Mutating a nanobody against a DUF2288 protein

The target is a DUF2288 domain-containing protein from Kangiellaceae, with this sequence: MNKDKDSQQNDLEQKTDSFTQLTPREELVAKLNGETAIVAWKEIERFFAKGNLLLIDQDVDLINCAADLSLDNAEEIKPLIDSEKIQRMPMEFVKENCKPETEFWTVVVAPYILSQLKK

The binder is a nanobody that starts as: EVQLVESGGGLVQAGGSLRLSCAASGFTFRDDEMYWYRQAPGKQRVVVASILGGFFTEYSNSVKGRFTISRDNAKNTVYLQMNSLKPEDTAVYYCARSGFYSDSDELHWGQGTQVTVSS

Co-folded model of the target and the binder:
């Protein structure tokens, strides 16, 4: 890639060839998207009992949230925790919403199992 | 082989501070939930604090606001900062871990470090 670099167009990461290259974050997002699955509650209930199952609010982009958790991106994650859009799966939510066949979008980001109720 | 080694205990006057450390080896530290427990003379071992990943901490009511759990994944170490210490904080303090990849709910324990708070 030659930027005319000195300046301008500049942004050396953004040339035509950059359409074919992913940034590290974009690679992580693609990987996490491929690892996300619809899973029934009965398959993830054991992670609730163990305490590492997270409930992700339905208005949160699950894959971007997973990427930010994987990268320890506190600037993005902390506001979501503070507003309870990311939380350890609450017992009350389980009592109100979870039957064995209830489906969740689920992705593993150790030490967490992320789950988002599927509508 | 899992090993957890606590350090930093000692004798301190009421109102003082101590910082405990727990050096961990033999497992993937960043993937596990880490705990501090304590056992006062003649009493059962009880949880003091826990940390899951970099974002989820919990504290017993007796230490909330005075103690802070933290971890350094690069050093495989979990810490307990203890401020405003009281005589009732006198105990053997134990580090413990719950394995993310373990099929067992068993905790692995360190050998403990003595904290004595004089009035």
């Amino acid at each position: 890639m030659n930027k005319d670099k000195d300046s301008q167009q500049n942004d050396l990461e953004q040339k035509t060839d950059s359409f074919t290259q992913l940034t590290p974050r974009e690679e992580l997002v693609a990987k996490l998207n491929g690892e996300t699955a619809i899973v029934a509650w009965k398959e993830i209930e054991r992670f609730f009992a163990k305490g590492n199952l997270l409930l992700i609010d339905q208005d949160v982009d699950l894959i971007n949230c997973a990427a930010d958790l994987s990268l320890d991106n506190a600037e993005e994650i902390k506001p979501l925790i503070d507003s309870e859009k990311i939380q350890r799966m609450p017992m009350e939510f389980v009592k109100e919403n979870c039957k064995p066949e209830t489906e969740f979008w689920t992705v593993v980001v150790a030490p967490y199992i992320l789950s988002q109720l599927k509508k | 082989e899992v090993q957890l080694v606590e350090s930093g205990g000692g004798l301190v006057q009421a109102g003082g501070s101590l910082r405990l450390s727990c050096a961990a080896s033999g497992f993937t530290f960043r993937d596990d939930e880490m705990y501090w427990y304590r056992q006062a003379p003649g009493k059962q071992r009880v949880v003091v604090a826990s940390i899951l990943g970099g974002f989820f901490t919990e504290y017993s009511n007796s230490v909330k606001g005075r103690f802070t759990i933290s971890r350094d994944n690069a050093k495989n170490t979990v810490y307990l900062q203890m401020n405003s210490l009281k005589p009732e904080d006198t105990a053997v303090y134990y580090c413990a871990r719950s394995g993310f990849y373990s099929d067992s709910d068993e905790l692995h324990w360190g050998q403990g470090t003595q904290v004595t708070v004089s009035s």

The target's site combines nonpolar helix residues (L69, A74, I77, I81), a strand-and-loop stretch from V108 to I113, and the charged residues K50, D72 and R88. Numbering runs sequentially along each chain and follows no antibody scheme.

All structures and binding changes here are computed predictions, not observations. Each variant is made from the best design so far, the incumbent, and compared with it.

What does L52→V + F100→G do? The binder's L52, in CDR2, lies against target N52, R88, P111 and Y112. Its F100, in CDR3, rests on target V108, A110, P111 and I113 and makes a backbone hydrogen bond to K50.

Result: The pair is predicted to be strongly deleterious and is dropped. No reliable bound arrangement emerges. Lost nonpolar surface is a likely cause, though neither mutation can be singled out.

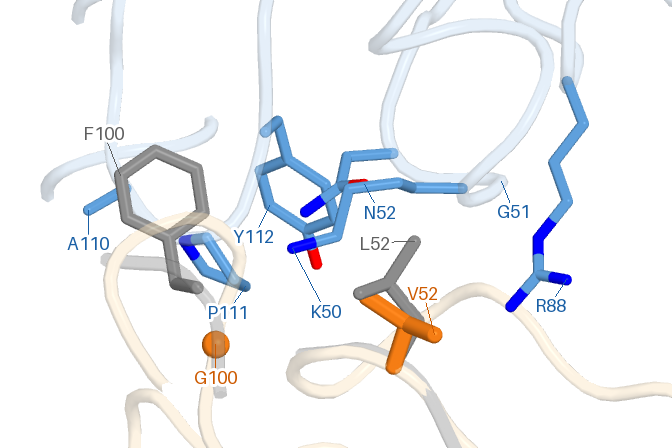
L52→V + F100→G near target N52, R88, P111 and Y112, with old side chains gray, new ones orange and target residues blue. Only one of the repeated predictions is pictured each time, with dashes for its possible hydrogen bonds; the description keeps to bonds found in a majority of the models.

How does E33→Q + T57→A fare? In CDR1, E33 forms a salt bridge with target R88, while T57 in CDR2 has no lasting contact with the target.

Result: This variant is predicted to be beneficial and becomes the incumbent. Q33 hydrogen-bonds to target R88 and the backbone of K50, and binder E58 now leans on R88. An uncharged residue may be easier to bury at position 33, but T57→A could also contribute.

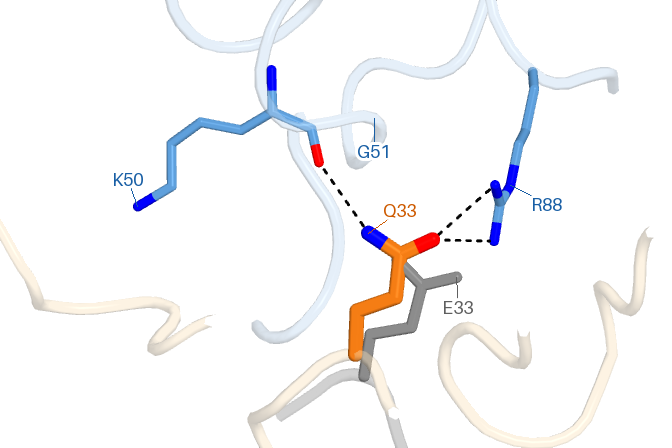
E33→Q with target K50, G51 and R88.

What happens with D31→F, where the CDR1 aspartate sits against target A110?

Result: The mutation is predicted to be deleterious, so D31 stays. F31 meets the same alanine, and the contacts do not explain the setback.

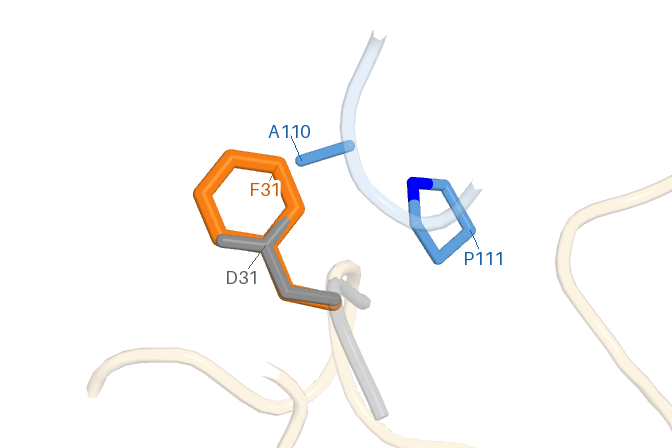
D31→F beside target A110 and P111.

What about L52→K + G53→A in CDR2? L52 nestles among target N52, R88, P111 and Y112, and G53 only grazes P111 and Y112.

Result: Together they are predicted to be strongly deleterious, and the incumbent stands. The binder can no longer be placed with confidence. A positive charge near target R88, crowding at position 53, or both may be responsible.

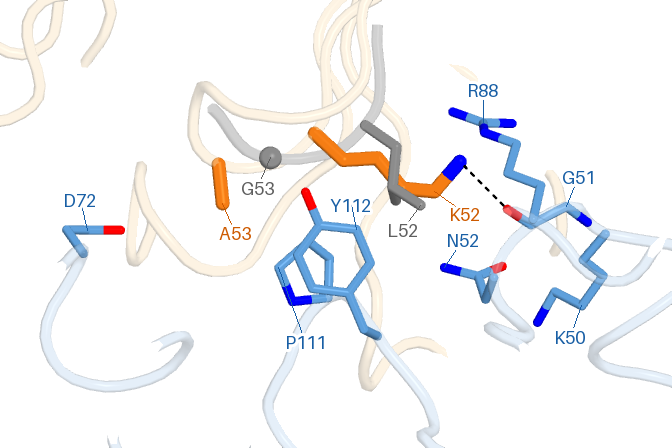
L52→K + G53→A among target N52, R88, P111 and Y112.

Does D105→E change anything? This CDR3 aspartate just brushes target K50.

Result: It is predicted to be neutral and is not kept. E105 skims target A49 and K50, probably offering the same charge at the same loose edge of the interface.

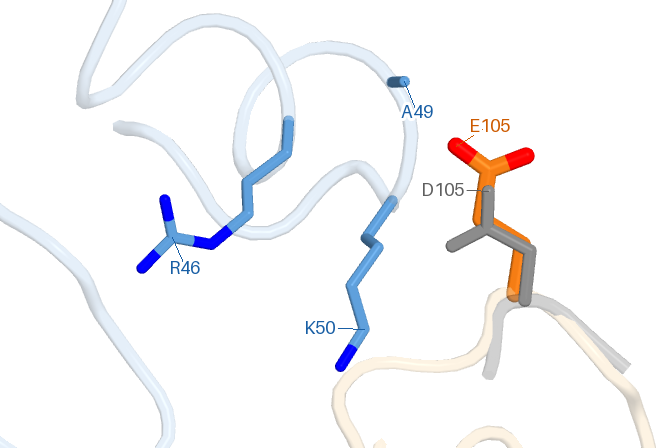
D105→E near target R46, A49 and K50.

What follows from Q33→T, given that this CDR1 glutamine hydrogen-bonds to target R88 and the K50 backbone?

Result: The exchange is predicted to be neutral, and Q33 remains. T33 loses those bonds and makes only faint contact with target N52. This suggests that the earlier gain owes less to glutamine's bonds than to removing the glutamate or to T57→A.

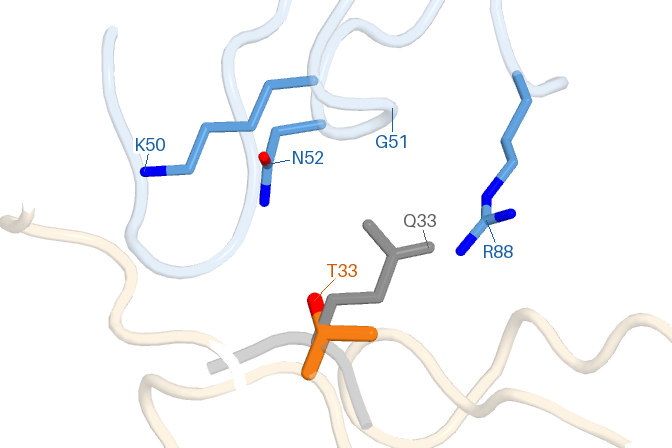
Q33→T with target K50, N52 and R88.

How does G54→L affect the design? The backbone of this CDR2 glycine hydrogen-bonds to target Y112.

Result: Leucine is predicted to be beneficial and joins the incumbent. The binder's new L54 lies against target D72 in place of the bond to Y112, and binder F56 gains a backbone hydrogen bond to target R88. Added contact surface and a less flexible loop may outweigh the lost bond.

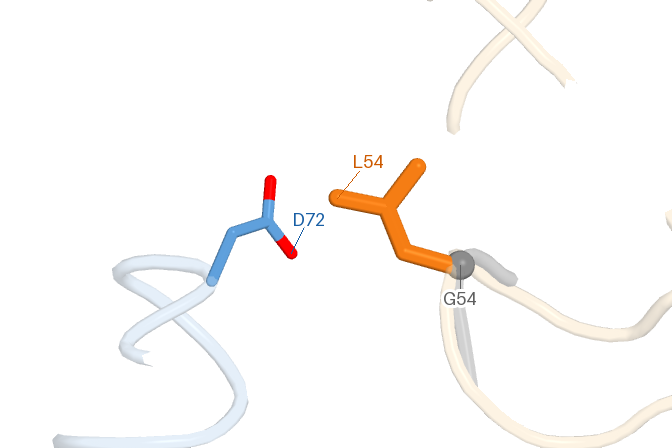
G54→L next to target D72.

What does F100→K do in CDR3, where the ring covers target V108, A110, P111 and I113?

Result: This change is predicted to be deleterious, so F100 is retained. K100 finds no stable partner. A flexible, charged side chain probably prefers water to this nonpolar patch, leaving it uncovered.

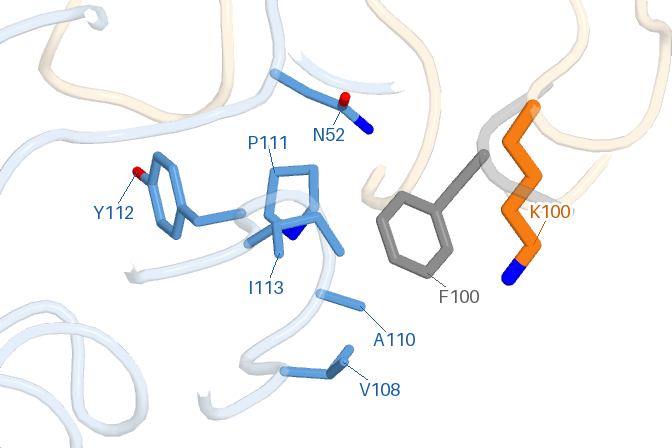
F100→K by target V108, A110, P111 and I113.

What comes of F55→V + F56→L in CDR2? F55 contacts target L69, D72, A74, I77, K78 and I81. F56 contacts the target's L54, I81, I86, Q87, R88 and Y112, and has its backbone bond to R88.

Result: The combination is predicted to be strongly deleterious and is discarded. V55 reaches only target A74 and I81, while L56 keeps target L54, I81, Y112 and the backbone bond. Binder S50 gains a hydrogen bond to target R88 as binder L52 loses touch with it. The smaller side chains probably fill the surface less well, though their separate costs are unresolved.

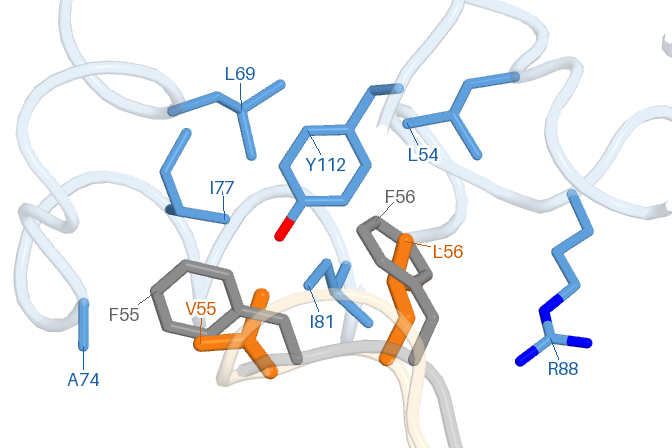
F55→V + F56→L against target L54, A74, I81, R88 and Y112.

And F55→G, at the CDR2 ring that lies across target L69, D72, A74, I77, K78 and I81?

Result: Glycine here is predicted to be strongly deleterious, leaving the incumbent unchanged. The modelled complex has no dependable geometry. Removing the side chain likely takes away a hydrophobic anchor and loosens the loop.

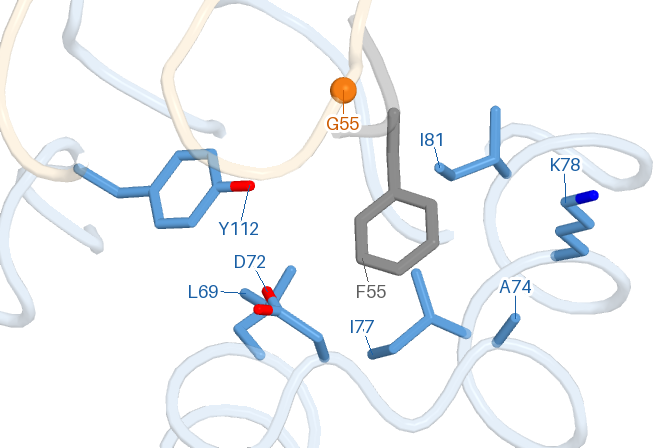
F55→G, overlaid on the earlier design's pose, with target L69, A74, I77 and I81.

How does G53→L turn out? This CDR2 glycine lightly touches target P111 and Y112.

Result: It is predicted to be strongly deleterious, and G53 is kept. No convincing binding mode appears. There may be no room for a side chain, or the turn may need backbone angles that favor glycine. Either would fit the earlier variant containing G53→A.

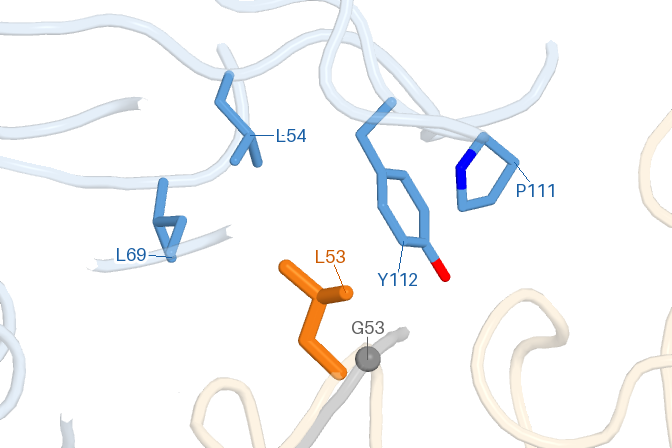
G53→L near target L54, L69, P111 and Y112.

What is the effect of G99→D, at a CDR3 glycine that now only grazes target K50?

Result: Aspartate is predicted to be beneficial and is carried forward. D99 makes a backbone hydrogen bond to target K50, as G99 does in the starting design. It may steady the loop or complement the lysine's charge, although no salt bridge is modelled.

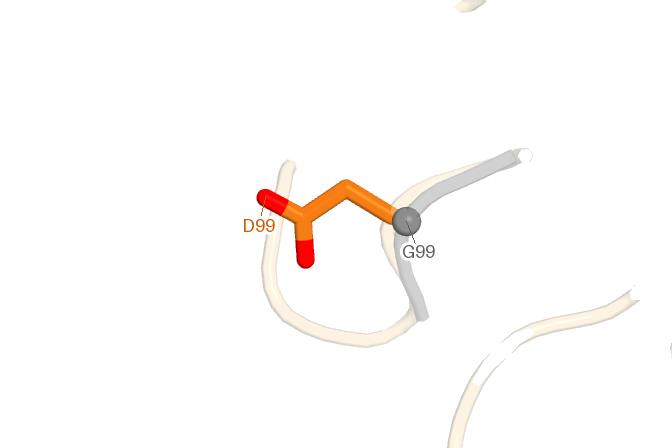
G99→D, with no target residue close enough to be drawn.

What about S98→G, where the CDR3 serine has a glancing contact with target K50?

Result: The variant is predicted to be neutral and is set aside. G98 has no persistent target contact, and binder F56 stops resting against target R88. Neither contact seems decisive.

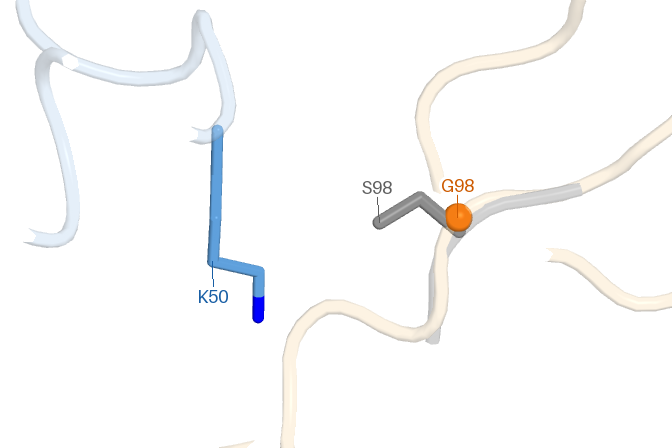
S98→G near target K50.

Does E58→D matter? This CDR2 glutamate lies against target R88.

Result: Shortening it is predicted to be neutral, so E58 stays. D58 scarcely reaches R88, which suggests that close contact here adds little.

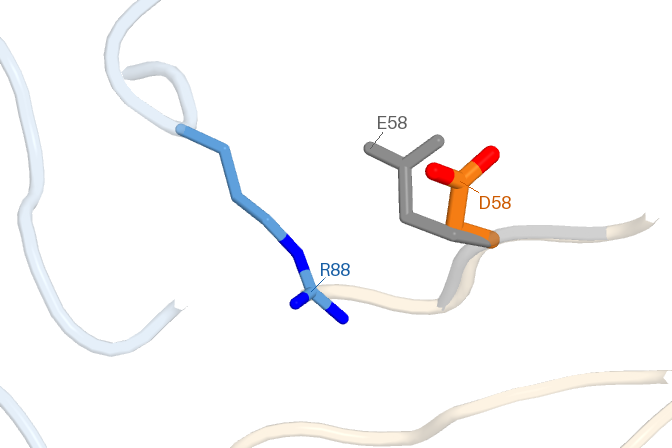
E58→D beside target R88.

How does D105→W fare, at the CDR3 aspartate that brushes target K50?

Result: Tryptophan is predicted to be neutral and is not adopted. W105 settles on target A49. With glutamate also neutral, this position appears peripheral and tolerant.

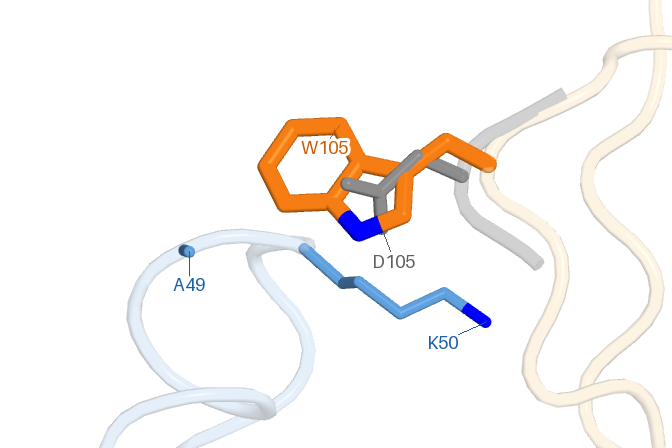
D105→W with target A49 and K50.

What does F55→V do alone? The CDR2 phenylalanine still touches target L69, D72, A74, I77, K78 and I81.

Result: Valine is predicted to be deleterious, and the incumbent holds. V55 keeps only target I81. The penalty is milder than with glycine, consistent with a partly filled hydrophobic patch. It is also milder than with F55→V + F56→L, suggesting that F56 matters too, although those earlier variants lack D99.

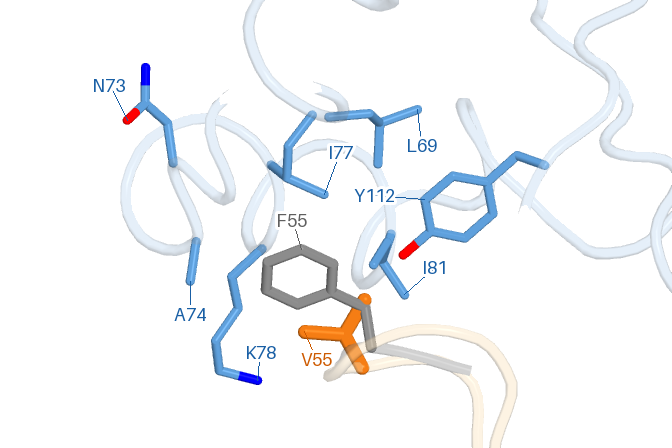
F55→V facing target L69, A74, I77 and I81.

The best design overall carries E33→Q + T57→A + G54→L + G99→D. Together these are predicted to be strongly beneficial relative to the start, and the interface is modelled with confidence. Its sequence is: EVQLVESGGGLVQAGGSLRLSCAASGFTFRDDQMYWYRQAPGKQRVVVASILGLFFAEYSNSVKGRFTISRDNAKNTVYLQMNSLKPEDTAVYYCARSDFYSDSDELHWGQGTQVTVSS

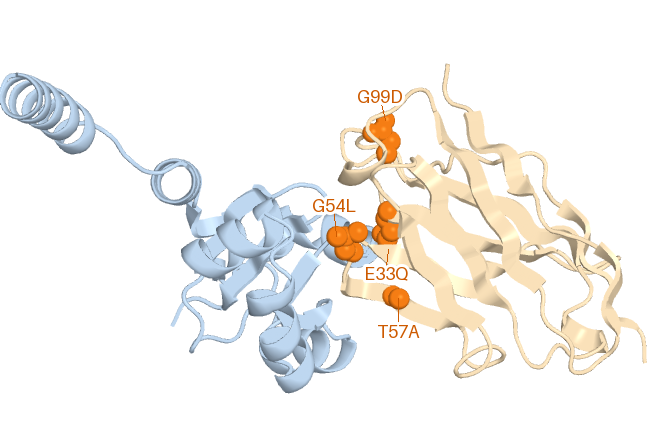
The whole final complex, with the target pale blue, the binder pale orange and side chains that differ from the start as orange spheres.

What does this target want from a binder? The predictions favor large hydrophobic rings on its nonpolar patches: binder F55 on the helical surface around I77 and I81, F100 on the stretch from V108 to I113, and probably F56 between I81 and Y112. In CDR2 they favor glycine at 53 and leucine at 54. Keeping L52 looks prudent, though it is never changed alone.

Around that core, the favored design has polar partners for the target's charged residues. Binder R30 forms a salt bridge with target D72, a pairing no variant tests. Binder Q33 and S50 hydrogen-bond to target R88, and the backbones of D99 and S102 bond to target K50. Aspartate is favored over glycine at 99, while uncharged glutamine and threonine serve about equally at 33. Positions 58, 98 and 105 tolerate the mutations tried without gain. The predictions argue against shrinking the aromatic anchors, placing lysine at 100, adding bulk at 53 or putting phenylalanine at 31.